# Shaping a minibinder against a halobacterial ester cyclase

The target is an ester cyclase from Halobacteria.

Target sequence: MLEQHTDGAVADLEEYVADDVVNHNPVSSDDVEIGDTHGIAAFRRHLEALTTAFPDLRIDVQDMLGEDDRVAVRFVLRGTHEGTLMGIEPTGREITLSVIAIYRFDDGKIAERWGEASR

Starting binder sequence: MIRSFFGVLRLLEMLAGRGGVARELLRRLVELLPEYDEEILEFIDEQARNPAKRRFYEEIRREVEEEIRRRR

Nothing here is measured: every structure and every effect on binding is a computer prediction.

## Helix 2 and the far end of helix 1

What does R28->L + A52->T + F56->T do to the starting binder?

It makes binding far less likely, by the model, so the start remains the parent, the design on which the next step builds. Binder R28, on helix 2, hydrogen-bonds to the backbone of target V61 and Q62, which a leucine side chain cannot do. Neither helix 4 position has a stable contact to lose. That casts suspicion on R28->L, but the swaps come together and the variant cannot be placed reliably.

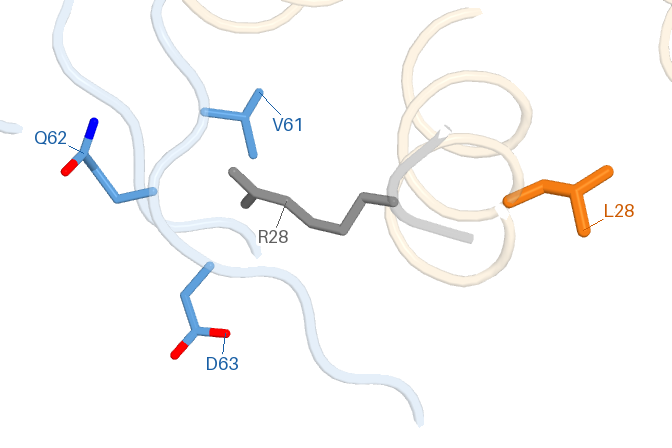
R28->L overlaid on the parent's pose, with the old side chain in gray, the new one in orange and target V61, Q62 and D63 in blue. These views use one predicted model apiece and draw its polar contacts as dashes; the text counts only contacts that most of the models share.

How does L15->I, on helix 1, compare?

It is about level by the score and is not kept. Both isomers rest against target L47 and I59, suggesting that this nonpolar patch accepts either shape. Elsewhere, binder R10 loses its salt bridge to target E15, and binder L11 leaves target Y16, at no evident net cost.

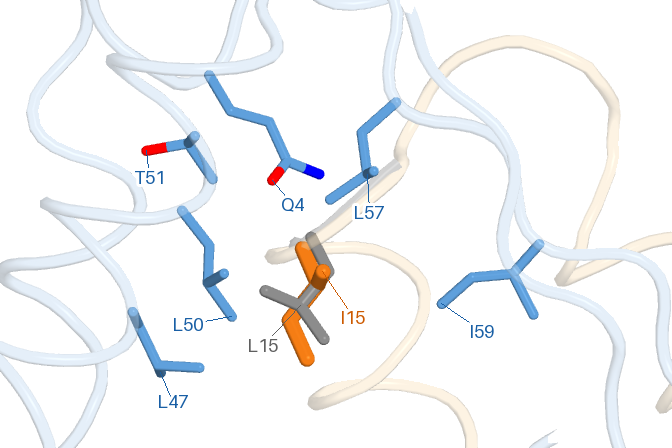
L15->I among target L47, L50, T51, L57 and I59.

What comes of A16->S, in the loop after helix 1?

The swap is predicted to boost binding, and this design becomes the parent. Serine, like alanine, only grazes target L57 and I59. The gain may be indirect: neighboring G17 forms a backbone hydrogen bond with target L57, binder M1 reaches target D68, and binder K53 makes a salt bridge with target D12.

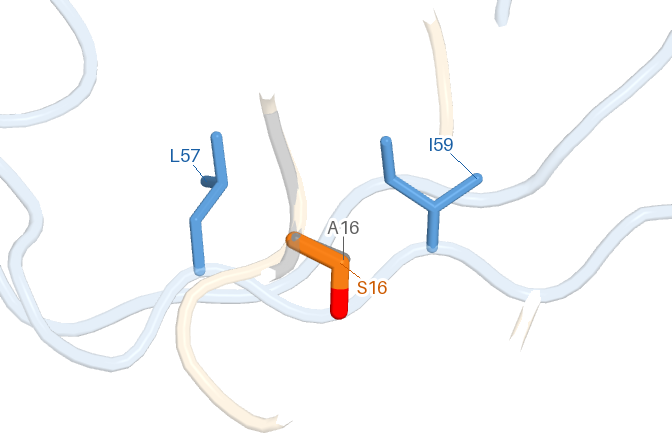
A16->S beside target L57 and I59.

## The helices and the target's strands

Where does F5->Y + V8->L + G17->W lead?

The variant is inferior by the score, so the parent stays. On helix 1, Y5 hydrogen-bonds to the backbone of target G66 but gives up L65, while L8 trades target M64 and F105 for V73. In the loop, W17 keeps the backbone bond and adds contact with target D56. Binder L12 also leaves target F75, and the K53 salt bridge goes. Larger side chains may disturb the seating of helix 1, though no single swap can be blamed.

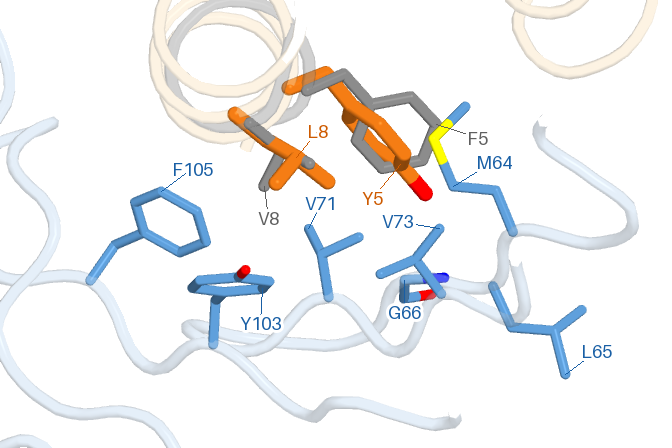
V8->L and F5->Y with target M64, G66, V71, V73, Y103 and F105.

And G7->T + L15->I + L25->F?

This design is more likely to bind, by the model, and all three swaps carry forward. Where glycine hardly reaches target Y16, F105 and I110, threonine sits against them. Binder I15 now meets target T51 and L57 as well as L47 and I59, and F25 on helix 2 keeps leucine's partners, target V61 and M64. Binder R10 exchanges its salt bridges for a hydrogen bond to target Y16. Fuller packing plausibly explains the gain, but the credit belongs to the set.

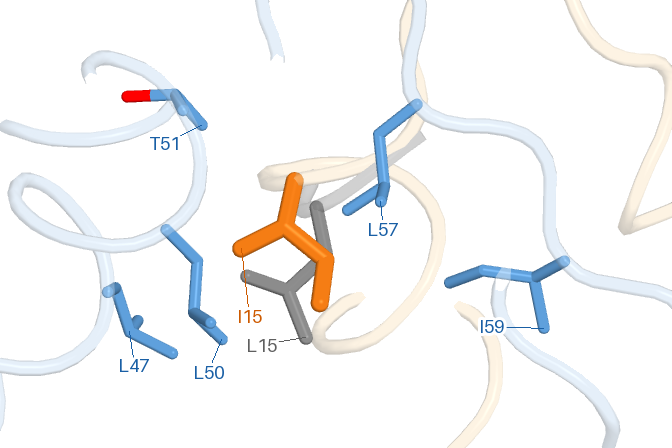
L15->I surrounded by target L47, L50, T51, L57 and I59.

What happens with F25->D?

Predicted binding diminishes sharply, and the swap is dropped. The ring lies on target V61 and M64, whereas aspartate finds no lasting partner. The binder shifts, and its V21 loses target I59. A short, charged side chain probably cannot cover this greasy patch, where burying it would mean stripping away its water.

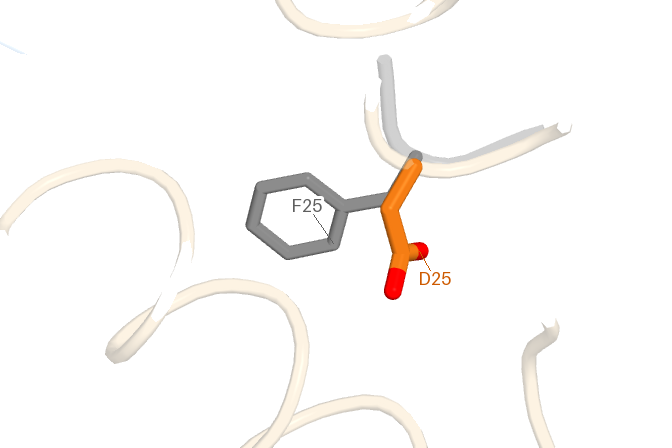
F25->D, with the old binder superimposed on the new pose.

How does helix 1 respond to V8->K?

The result is far inferior by the score and is set aside. The parent's valine nestles among target V71, Y103 and F105. With lysine, the model finds no trustworthy arrangement, so new contacts cannot be read. A long, charged chain is presumably a poor match for that largely nonpolar site.

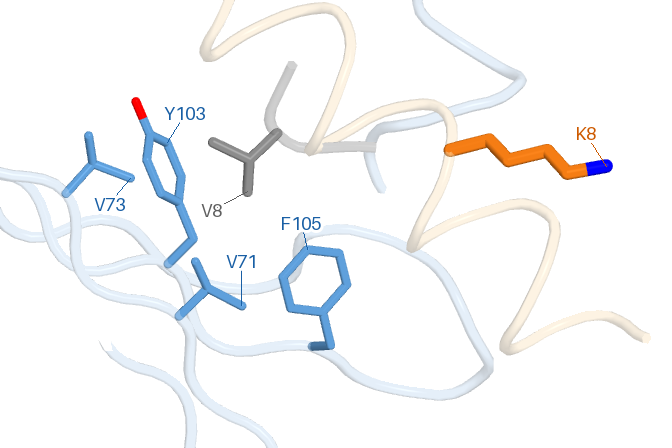
V8->K overlaid on the parent's pose, near target V71, V73, Y103 and F105.

What follows from M1->N + E24->L + F25->Y?

Binding becomes much less likely, by the model, and the parent stands. Binder position 1 loses target E67 and D68, and position 24 loses target V61. Y25 leaves V61 too, lying against target D63 and M64 and hydrogen-bonding to the latter's backbone. In the shifted pose, binder R28 and L29 also shed contacts. The cost may be spread over both the binder's tip and helix 2.

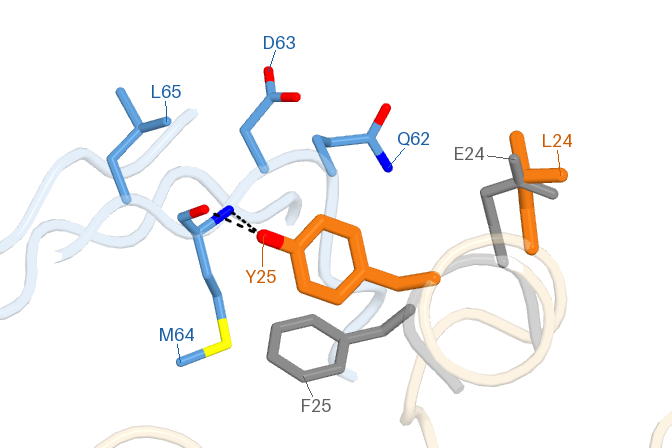
F25->Y and E24->L by target Q62, D63, M64 and L65, with the old binder superimposed on the new pose.

## The connecting loop and its flanking helices

How does I15->F + R18->P + K53->F fare?

It is predicted to diminish binding greatly and is not adopted. In the parent, I15 fills the patch around target L47 and I59, R18 leans on target L2, and K53 skims target H5. The variant has no dependable pose. A ring at 15 might crowd the patch, or proline might distort the loop, but this step cannot separate the causes.

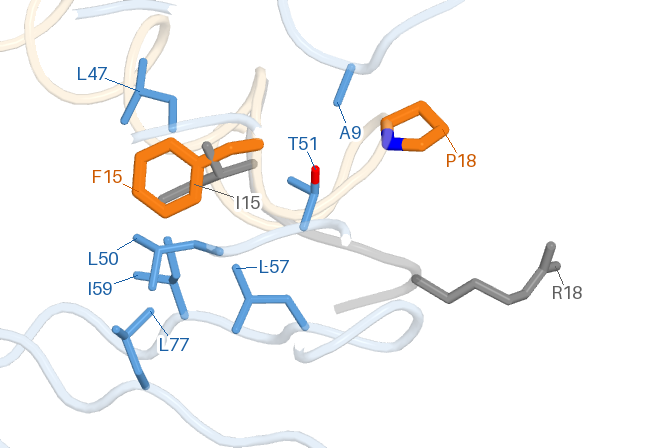
I15->F and R18->P with target A9, L47, T51, L57 and I59.

What about the reversal S16->A?

Predicted binding is essentially unchanged, so serine stays. Alanine settles against target I59, where serine only brushes L57 and I59. Serine's earlier advantage thus seems to depend on the surrounding sequence.

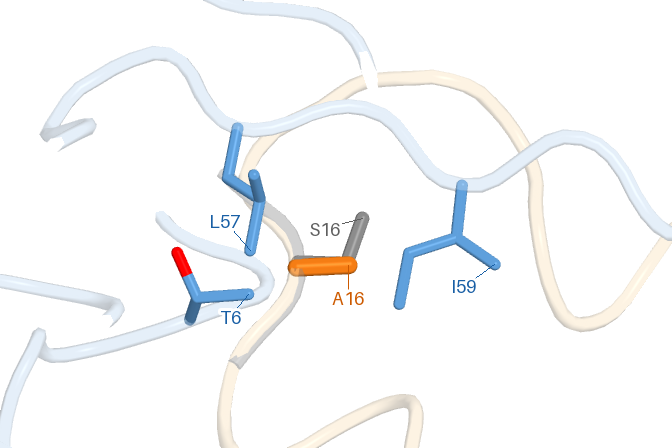
S16->A near target T6, L57 and I59.

What does F25->Y do alone?

It is inferior by the score, and phenylalanine is retained. Tyrosine keeps target V61 and M64, adding contact with D63 and a hydrogen bond to the M64 backbone. However, the binder moves, and its R10 and R28 lose hydrogen bonds to target Y16 and V61, respectively. Accommodating one hydroxyl appears to cost more elsewhere than it earns locally.

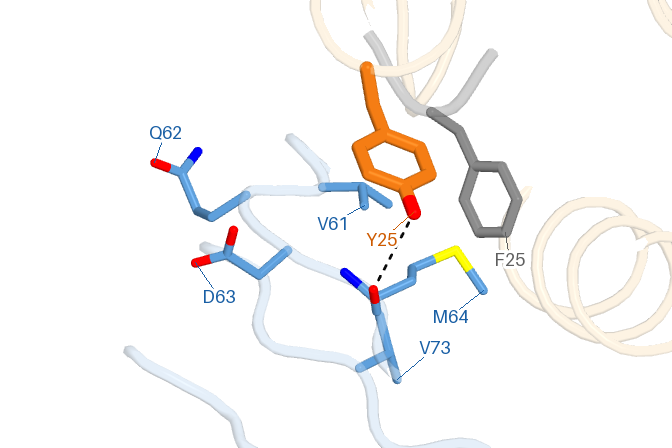
F25->Y against target V61, Q62, D63, M64 and V73.

What is the effect of M14->G + R18->K + F56->N?

The variant is about as likely to bind, by the model, and the parent is unchanged. Glycine gives up methionine's contacts with target A9, L13 and Y16. Position 18 moves from target L2 to R58 and forms a backbone hydrogen bond with target L57, while position 56 stays unengaged. Either losses and gains cancel, or these contacts matter little.

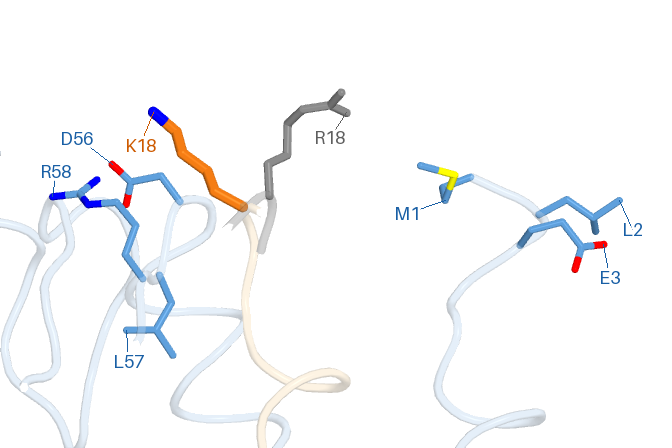
R18->K with target L2, D56, L57 and R58.

How does S4->Y + T7->I + F25->L turn out?

These swaps diminish predicted binding and are discarded. Y4 still meets target F105, and I7 keeps threonine's partners, so the extra bulk finds nothing new. L25 merely grazes target V61, where phenylalanine covers both V61 and M64. The pose shifts, separating binder V21 from target I59 and binder R28 from target Q62. Helix 2 seems less well seated, though any of the swaps could contribute.

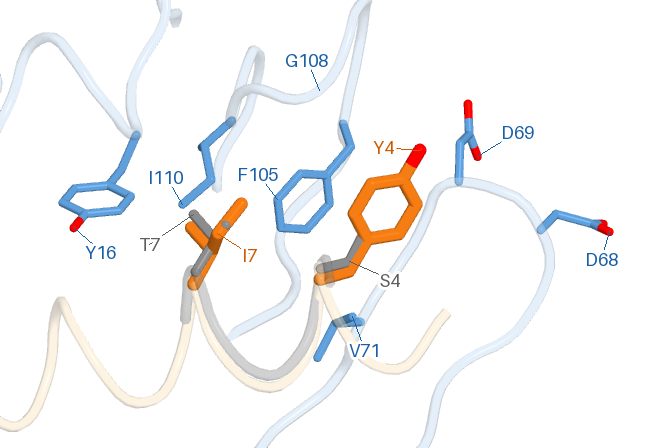
T7->I and S4->Y near target Y16, F105, G108 and I110.

What results from I15->H + G17->N + E24->I?

By the score it is far inferior, and none of it is kept. H15 holds target L47 and I59 but loses T51 and L57. N17 preserves the backbone bond to target L57 and adds a hydrogen bond to the backbone of P55, while I24 still touches target V61. Polar histidine in a nonpolar patch is a plausible cause, as is the loss of glycine's flexibility, but neither is isolated.

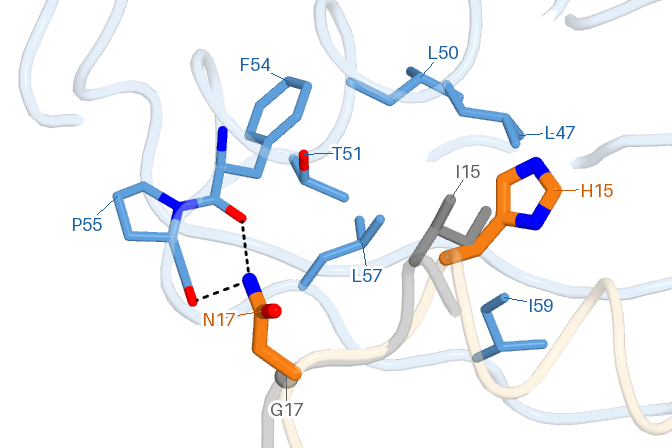
I15->H and G17->N among target L47, T51, P55, L57 and I59.

## Helix 4 and the middle of helix 1

What does A52->L change on helix 4?

The design is comparable by the score, and alanine stays. Alanine has no consistent target contact, and leucine only skims target M1, L2 and Q4. Such glancing contact is probably too light to matter.

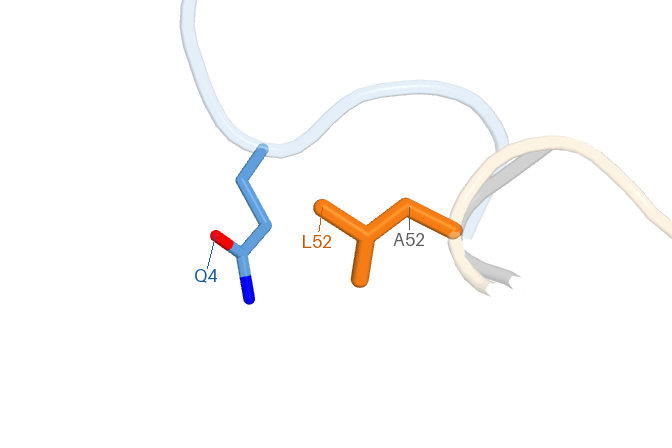
A52->L beside target Q4.

And L12->V, on helix 1?

This makes the design less likely to bind, by the model, so leucine remains. Leucine spans target I59 and F75, whereas valine keeps only I59. Being a carbon shorter, it apparently cannot reach the aromatic ring, and a new contact between binder M14 and target V10 does not compensate.

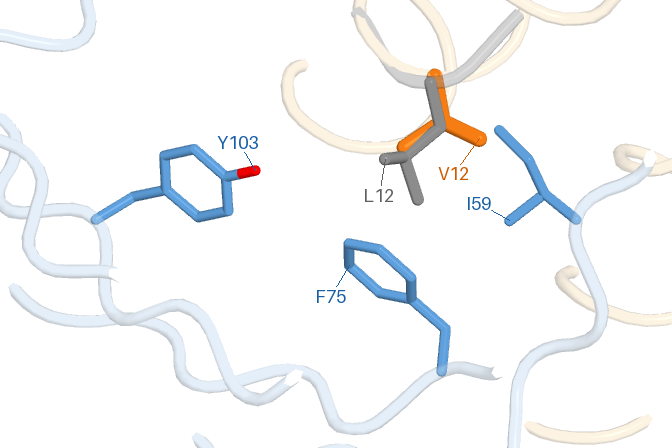
L12->V facing target I59, F75 and Y103.

How does F56->V play out?

It is superior by the score and is carried forward. Phenylalanine at this helix 4 position has no stable target contact, while valine rests against the target's M1. The smaller nonpolar side chain may let the target's chain end settle there, although one peripheral contact is a thin explanation.

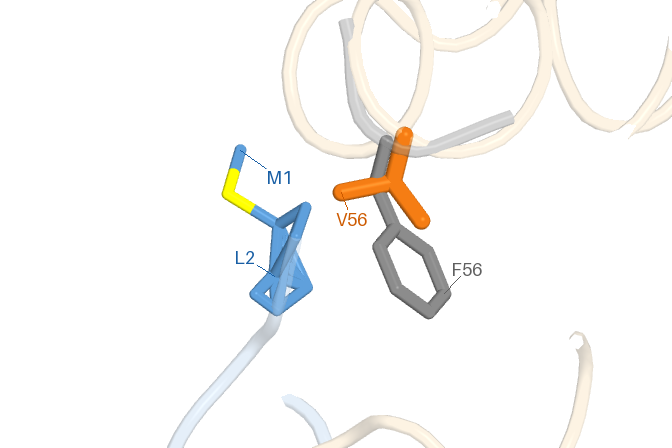
F56->V next to target M1 and L2.

## The whole interface

The best design carries G7->T + L15->I + A16->S + L25->F + F56->V. By the model, it is far more likely to bind than the start, and its interface is predicted with confidence.

Its sequence: MIRSFFTVLRLLEMISGRGGVAREFLRRLVELLPEYDEEILEFIDEQARNPAKRRVYEEIRREVEEEIRRRR

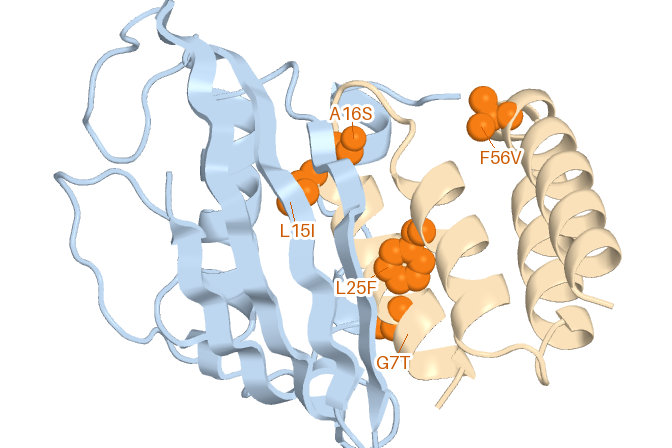
The final complex, with the target in pale blue, the binder in pale orange and side chains that differ from the start as orange spheres.

The predictions favor a closely fitted, mostly nonpolar face on helix 1. Binder F5 lies across target M64 to G66, T7 meets target Y16, F105 and I110, and compact V8 sits among target V71, Y103 and F105. Binder L11 contacts target F43 and Y103, L12 is long enough to reach target F75, and aliphatic I15 covers target L47, T51, L57 and I59.

In the loop, the favored design hydrogen-bonds to the backbone of target L57. On helix 2, it places phenylalanine at 25 over target V61 and M64, flanked by nonpolar binder V21 and L29, while binder R28 bonds to the backbone of target V61 and Q62. On helix 4, valine is preferred to phenylalanine at 56.

The predictions argue against lysine at binder position 8, aspartate or tyrosine at 25, and shortening L12. Rings at 15 and the loss of R28 also look risky, though that evidence comes only from combined swaps. An added hydrogen bond is not favored when it comes with a poorer fit of the two main helices.